# Editing a minibinder against a Pseudomonas fimbrial-type adhesion protein

The starting design was a 93-residue minibinder that met its target, a fimbrial-type adhesion domain-containing protein from Pseudomonas, through a helix, a loop and four strands.

Target sequence: MKKSLLTLPLGLTLTLAGQAAFAFTGTINFQGRIDSATCPIEVIDPVSGSVNGPVLIGFANTKQFTSIGDESAGKTFALKLTPGGGCVVPPGSTAATVTFSSVYGGVGPSDAYHGLKPLAGVAQGLGVAIKDSRGALIPNGDASRSYPISITDPSTLTFHAVYKSYLTAVTAGPAESDVNFTVNII

Starting binder sequence: MSEVLKELDKKIAMFNDGIRILSIQYAKNGNRFSALLERKEEDGKISYKVKIYSKFNDKEDVTTENFGEDEKDKAIDYLKKALKDFIEKVEKQ

Modelled complex:
Amino acid sequence: MKKSLLTLPLGLTLTLAGQAAFAFTGTINFQGRIDSATCPIEVIDPVSGSVNGPVLIGFANTKQFTSIGDESAGKTFALKLTPGGGCVVPPGSTAATVTFSSVYGGVGPSDAYHGLKPLAGVAQGLGVAIKDSRGALIPNGDASRSYPISITDPSTLTFHAVYKSYLTAVTAGPAESDVNFTVNII
Amino acid sequence: MSEVLKELDKKIAMFNDGIRILSIQYAKNGNRFSALLERKEEDGKISYKVKIYSKFNDKEDVTTENFGEDEKDKAIDYLKKALKDFIEKVEKQ
């Protein structure tokens, strides 16, 4: 039995795994629900405070995409973490990161954008790019920058979703996506 | 005040509080306006970029304006004026 692998030579690696153990996960898709058994995360419009099921990125026209890397105006959304009701944010926690993972695979440079749902006639040459509150791209599968959180009050983590081209030839069509997220408490 | 202009004012407040992206969309009678304002930092230099798409009576336009580090309010004012002017054109029909 290799204690170094099972224990990972740091009880501190359990601290890193403990950070993952404090990760709250959910999925926005059509196939069912994924619960955090203790901490629900709401997807909200940070301007109105309304709880949104889908994030409606809004309209875009192919004329907006003339060069690789062009973006639609997009939609700001937030993840709201509310302590209480069985949701315990560990004492001493100060921050969270969020990782977004593509359901339909990564597209664009280094697979950084989220692929679209493969509906008939789906738009080609673009994907969904997610940015943090400072406008930095959060690549598919990578953790965001840290957001401050409260252990007692609701915390709102603000993001922005855009359509972003990775081909010069963007075609019109359905542009739906499903993206999984994981909130990691630090 | 139009509901979209009230929404824009709230987003401007968020942008002034440290959110570095502001987007707004308006649509009426087949006319469309969408805009993205970003605070960008490249090589230690701060700039502001406003990209506007509009469709008015089937005529489409895409513009991009860049503003320097000390021109945040100018970028915000540019976006707000563009939206106000677009709403006025649409509402006059």

The binder's first helix rested on target Pro46 and Val47, and its loop ran alongside target Ser133, Arg134 and Thr158. Its strands covered a surface extending from Phe59 through Lys63 and Gln64 to Glu71, Lys131 and His160. All structures and outcomes here are computational predictions, with no laboratory measurement behind them.

Each round was compared with the parent sequence, the best design up to that point. Edits use binder numbering.

## Round 1: F33W

F33W left predicted affinity essentially unchanged. Binder Phe33, on the second strand, only grazed target Phe59, and tryptophan did the same, so the larger ring apparently found nothing more to cover. The parent sequence was retained.

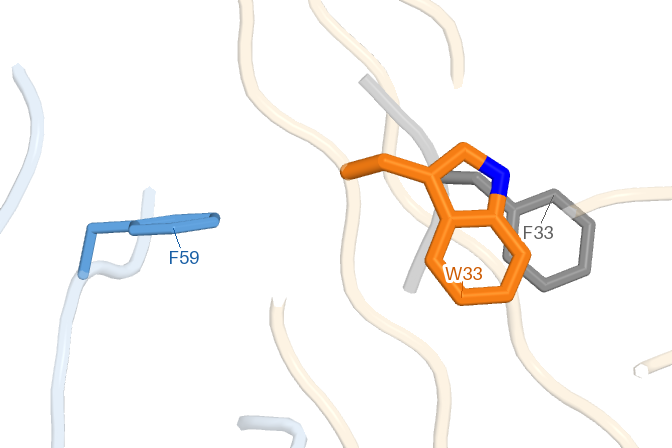
F33W beside target Phe59, with the old side chain in gray, the new one in orange and target residues in blue. Each close-up shows one of several predicted models, with close polar atoms joined by dashes; the description keeps to bonds found in a majority of the models.

## Round 2: R32Q and S34A

Together, R32Q and S34A were computed to be favorable. Both second-strand positions lay against target Phe59 before and after, so the contacts offered no clear explanation. Removing a charge and a hydroxyl may have suited this aromatic surface, although neither edit was tested alone. The variant became the parent sequence.

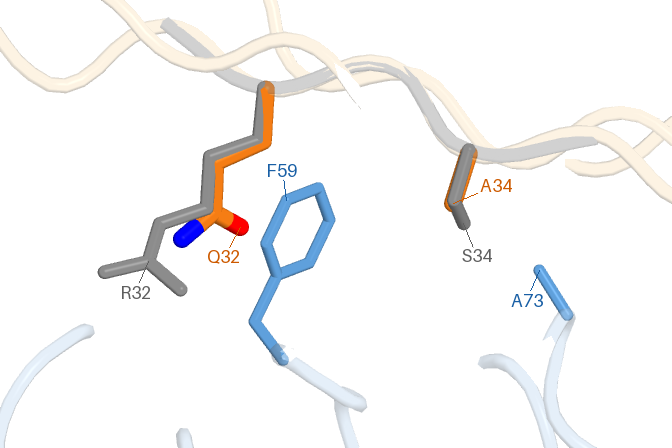
R32Q and S34A near target Phe59 and Ala73, with the old binder superposed on the new pose.

## Round 3: A27E and A34L

Predicted affinity was far lower with A27E and A34L. Binder Ala27, on the first strand, had lightly touched target Phe59, while Ala34 sat against it. The variant could not be placed reliably on the target. A charge beside the ring or crowding by leucine could have been responsible, and both edits were discarded.

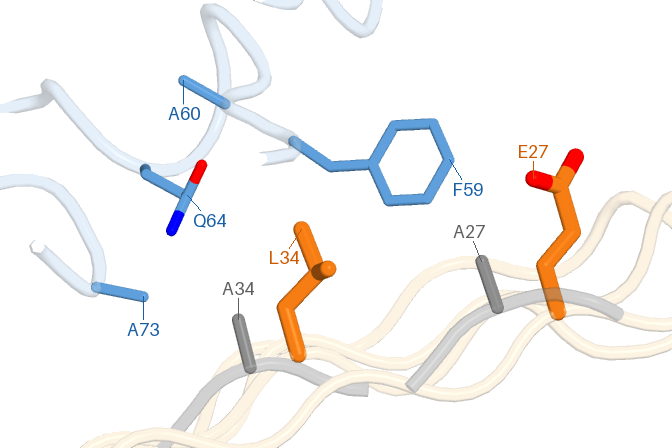
A27E and A34L near target Phe59, Ala60, Gln64 and Ala73.

## Round 4: Q32V and K55T

The pairing of Q32V with K55T was computed to be strongly unfavorable. Binder Gln32 had rested on target Phe59, and third-strand Lys55 had hydrogen-bonded to target Gln19. The shorter, branched replacements may have lacked the necessary reach, but no dependable binding arrangement emerged to confirm this. Neither was kept.

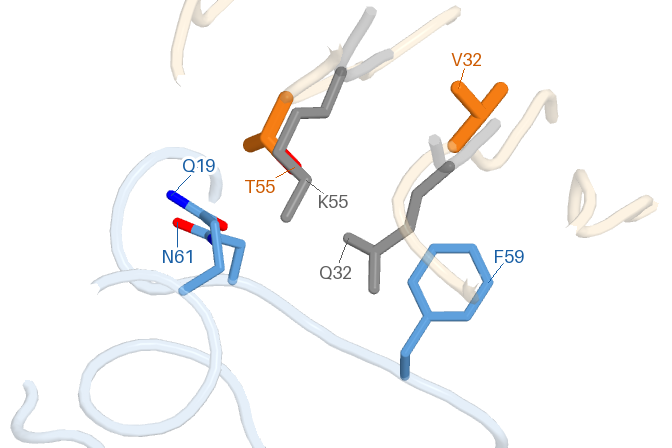
Q32V and K55T with target Gln19, Phe59 and Asn61, the variant superposed on the earlier design's pose.

## Round 5: L36Y

L36Y gave lower predicted affinity. Binder Leu36, on the second strand, had made only marginal contact with target Glu71, Ser72, Ala73 and His160. Tyrosine settled against Ser72 and Ala73, and binder Glu60 gained a salt bridge to target Lys63, but binder Lys51 lost its hydrogen bond to the Glu71 backbone. The ring may have disturbed this polar region more than its packing repaid, and the edit was dropped.

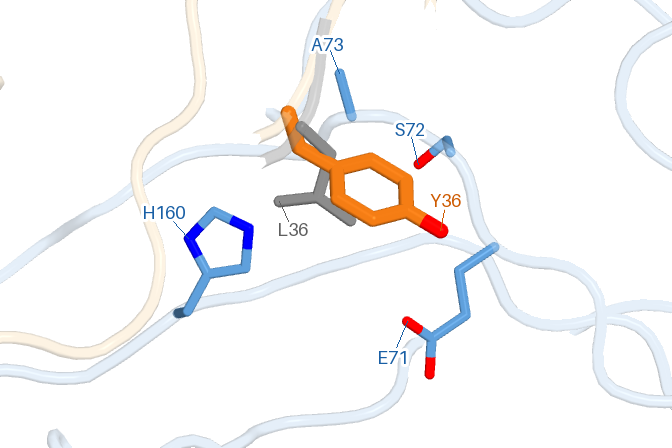
L36Y among target Glu71, Ser72, Ala73 and His160.

## Round 6: Q25V and A34I

With Q25V and A34I, predicted affinity was much lower. Binder Gln25, on the first strand, had hydrogen-bonded to the backbone of target Ile57, Phe59 and Gly74, which a valine side chain cannot do. Isoleucine also added bulk where binder Ala34 met Phe59. Either change might explain why the complex could no longer be modelled with confidence. The parent sequence stood.

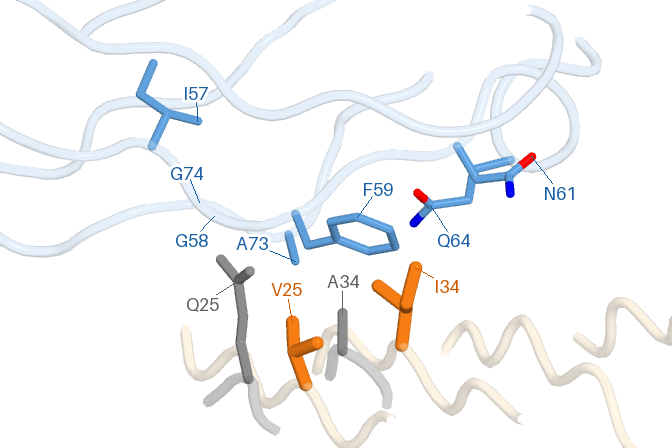
Q25V and A34I near target Ile57, Gly58, Phe59, Ala73 and Gly74.

## Round 7: L36K

L36K was computed to be strongly favorable. Where leucine had scarcely engaged the target, binder Lys36 formed a salt bridge with Glu71, hydrogen-bonded to the Ser72 backbone and lay against Ala73. Elsewhere, binder Ala27 moved onto target Phe59 as Ala34 and Tyr53 came away from it.

Given the tyrosine result, this site appeared to reward a flexible, positive side chain more than added bulk. Pairing with Glu71 presumably outweighed the nearby like charge of target Lys131. The edit was carried forward.

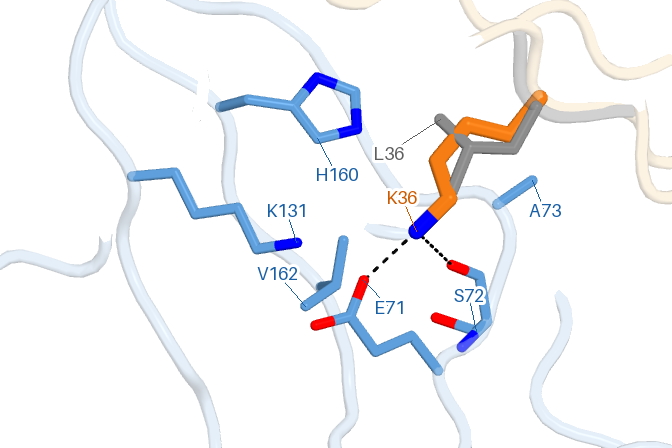
L36K with target Glu71, Ser72, Ala73 and Lys131.

## Round 8: K10R and M14F

Predicted affinity was lower after K10R and M14F. In the first helix, arginine kept the contact of binder Lys10 with target Val47, while phenylalanine extended that of Met14 from Pro46 to Val47 as well. These contacts did not explain the decline, and the parent sequence was kept.

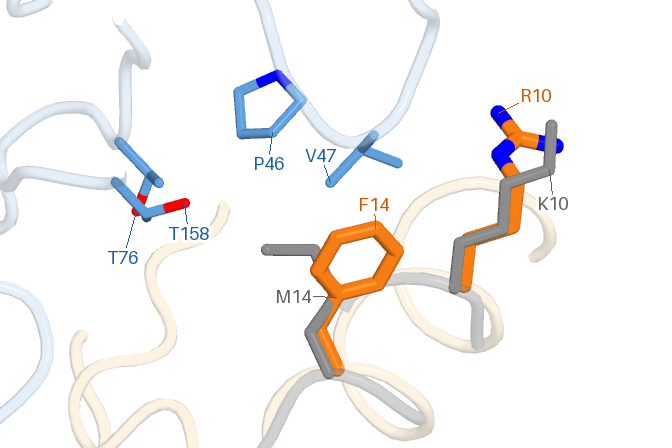
K10R and M14F beside target Pro46 and Val47.

## Round 9: I21Q and Y26F

I21Q with Y26F proved strongly unfavorable in the computation. On the first strand, binder Ile21 had nestled against target Lys131, Gly135 and His160, whereas Tyr26 only brushed Phe59. The variant's placement was uncertain. Putting a polar amide in a packed position seemed the likelier cause, but the edits were not separated, and both were rejected.

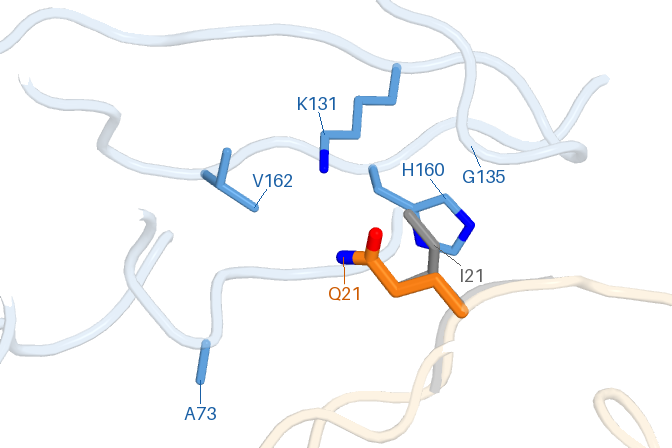
I21Q near target Lys131, Gly135 and His160.

## Round 10: I19M and S23P

Introducing I19M and S23P made predicted affinity far lower. Methionine broadened the contact of binder loop residue Ile19 from target Thr158 to Ser133 and His160. On the first strand, Ser23 had touched target Ala73 and hydrogen-bonded to the Gly74 backbone, whereas proline merely rested on Gly74 and Lys75.

Binder Arg20 also lost its backbone hydrogen bond to target Ser133, and Ile21 left target Lys131. Proline lacks a hydrogen-bond donor and tends to distort strands, so it may have unsettled this segment, though methionine could have contributed. Neither edit was adopted.

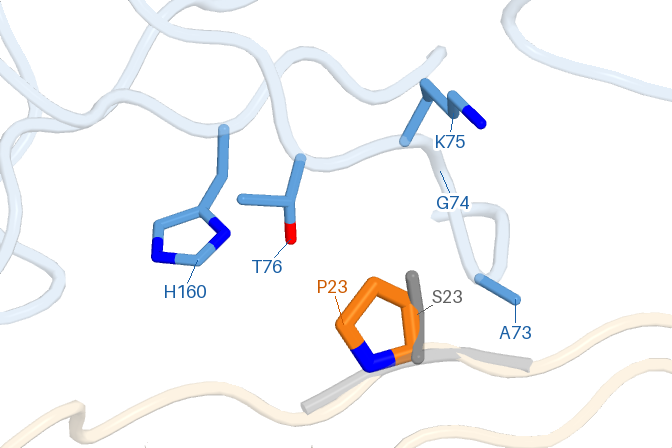
S23P near target Ala73, Gly74 and Lys75.

## Round 11: I19F

On its own, I19F was computed to be unfavorable. Binder Phe19 lay against target Thr158 just as isoleucine had, so the larger side chain gained no new partner in this loop. The contacts showed no clear reason for the loss, and the edit was set aside.

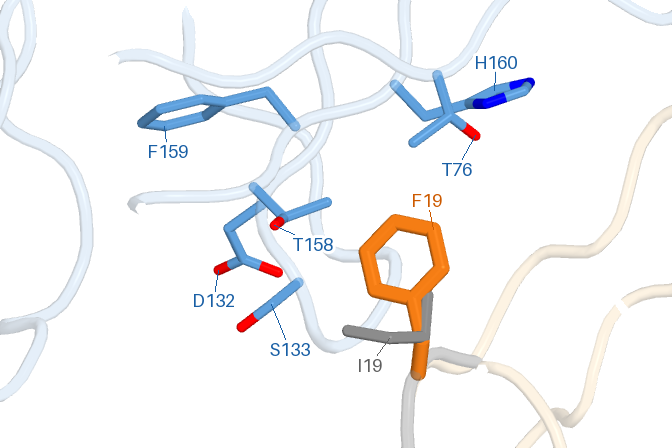
I19F near target Thr76, Ser133, Thr158 and Phe159.

## Round 12: A27E and Q32R

The variant carrying A27E and Q32R had lower predicted affinity. Binder Glu27 made weaker contact with target Phe59 than alanine had. Arg32 stayed on that ring but lacked the hydrogen bond from Gln32 to target Asn61. Binder Tyr53 also lost its bond to Asn61, although Glu60 gained one and Ala34 and Tyr53 returned to Phe59. As in round 2, the less charged surface fared better, suggesting that Phe59 suited neutral neighbors. The parent sequence remained.

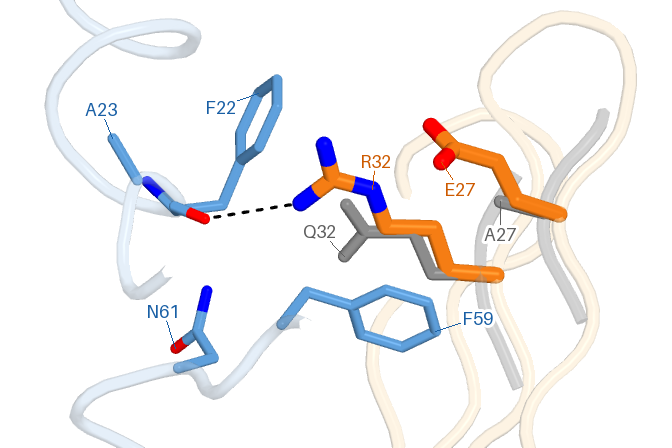
A27E and Q32R near target Phe59 and Asn61.

## Round 13: E60M

For E60M, predicted affinity was much lower. Binder Glu60, on the fourth strand, had lain against target Lys63. Methionine touched both Lys63 and Asn61, but the hydrogen bonds from binder Gln32 and Tyr53 to Asn61 disappeared. A nonpolar group may have disrupted that network while removing a charge complementary to Lys63. Glutamate was retained.

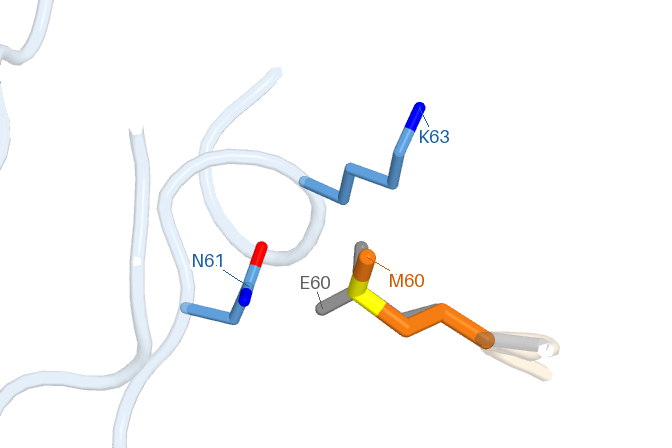
E60M beside target Asn61 and Lys63.

## Round 14: I19F and R20A

Predicted affinity was higher when I19F was combined with R20A. Binder Ala20 preserved the backbone hydrogen bond to target Ser133 and the contact with Arg134, without placing a positive charge beside that arginine. Binder Phe19 now reached target Thr76, Ser133 and Phe159 in addition to Thr158.

Because I19F alone had been computed to be unfavorable on the same parent sequence, R20A made the difference in this pair, plausibly by relieving repulsion and letting the ring settle. Whether alanine would have helped without Phe19 was untested. Both edits were carried forward.

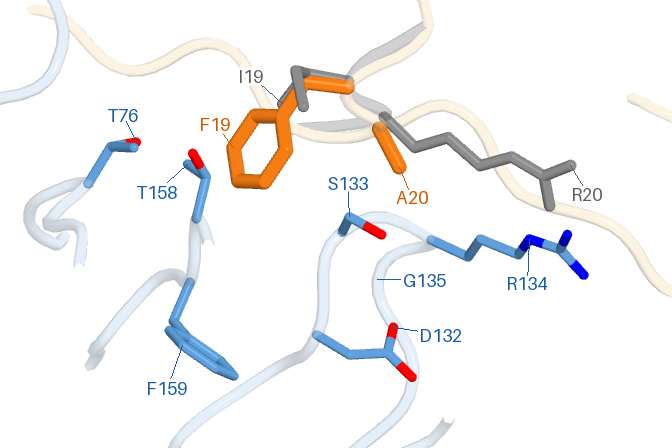
I19F and R20A with target Thr76, Ser133, Arg134, Thr158 and Phe159.

## Round 15: K10E and F33K

K10E and F33K were computed to be roughly neutral. Binder residue 10 stayed on target Val47 despite its reversed charge, and residue 33 still only skimmed Phe59. Binder Ser23 exchanged packing on target Ala73 for a hydrogen bond to its backbone. Neither edited site seemed sensitive to charge, and the parent sequence was unchanged.

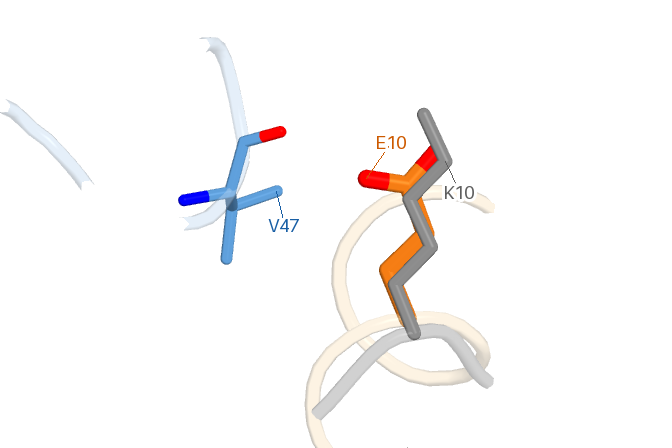
K10E beside target Val47.

## Round 16: Q25Y and A27V

Predicted affinity stayed about level with Q25Y and A27V. Binder Tyr25 kept the hydrogen bonds to the backbone of target Ile57 and Gly74, lost the one to Phe59, and added packing on Ala73 and Gly74. Val27 lay on Phe59 as alanine had. Binder Phe19 meanwhile shifted from target Ser133 and Phe159 toward Pro46. Gains and losses may have cancelled, and the edits were not kept.

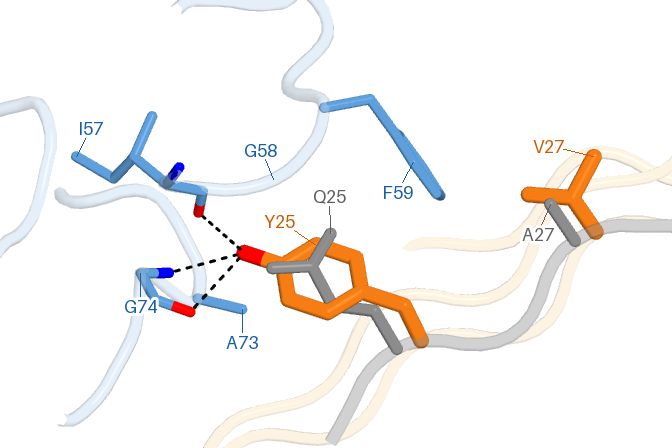
Q25Y and A27V with target Ile57, Gly58, Phe59, Ala73 and Gly74.

## The best design

The round 14 variant, carrying I19F, R20A, R32Q, S34A and L36K, was the best overall. Its interface was modelled with confidence, and its predicted affinity was far higher than that of the starting design.

Final binder sequence: MSEVLKELDKKIAMFNDGFAILSIQYAKNGNQFAAKLERKEEDGKISYKVKIYSKFNDKEDVTTENFGEDEKDKAIDYLKKALKDFIEKVEKQ

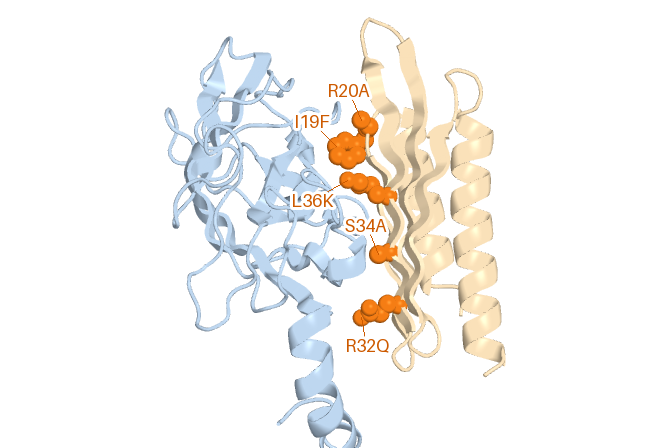
The final complex, with the target in pale blue, the binder in pale orange and side chains differing from the start as orange spheres.

## What the target wants from a binder

The predictions favored lysine at binder position 36, facing target Glu71, and glutamate at 60, beside the target's Asn61 and Lys63. In the loop, they favored Phe19 only together with a small, neutral residue at 20, opposite target Arg134. Around target Phe59, they preferred uncharged side chains: glutamine at 32, alanine at 34 and alanine or valine at 27.

Evidence from paired edits also supported keeping hydrophobic Ile21 against target His160, and side chains able to hydrogen-bond to the target backbone at 23 and 25. Positions 10 and 33 appeared comparatively tolerant.

The predictions argued against tyrosine at 36 and methionine at 60 and, less directly, against proline at 23, glutamate at 27 and bulky side chains at 34. Added packing was no guarantee of higher predicted affinity, particularly when existing hydrogen bonds were lost.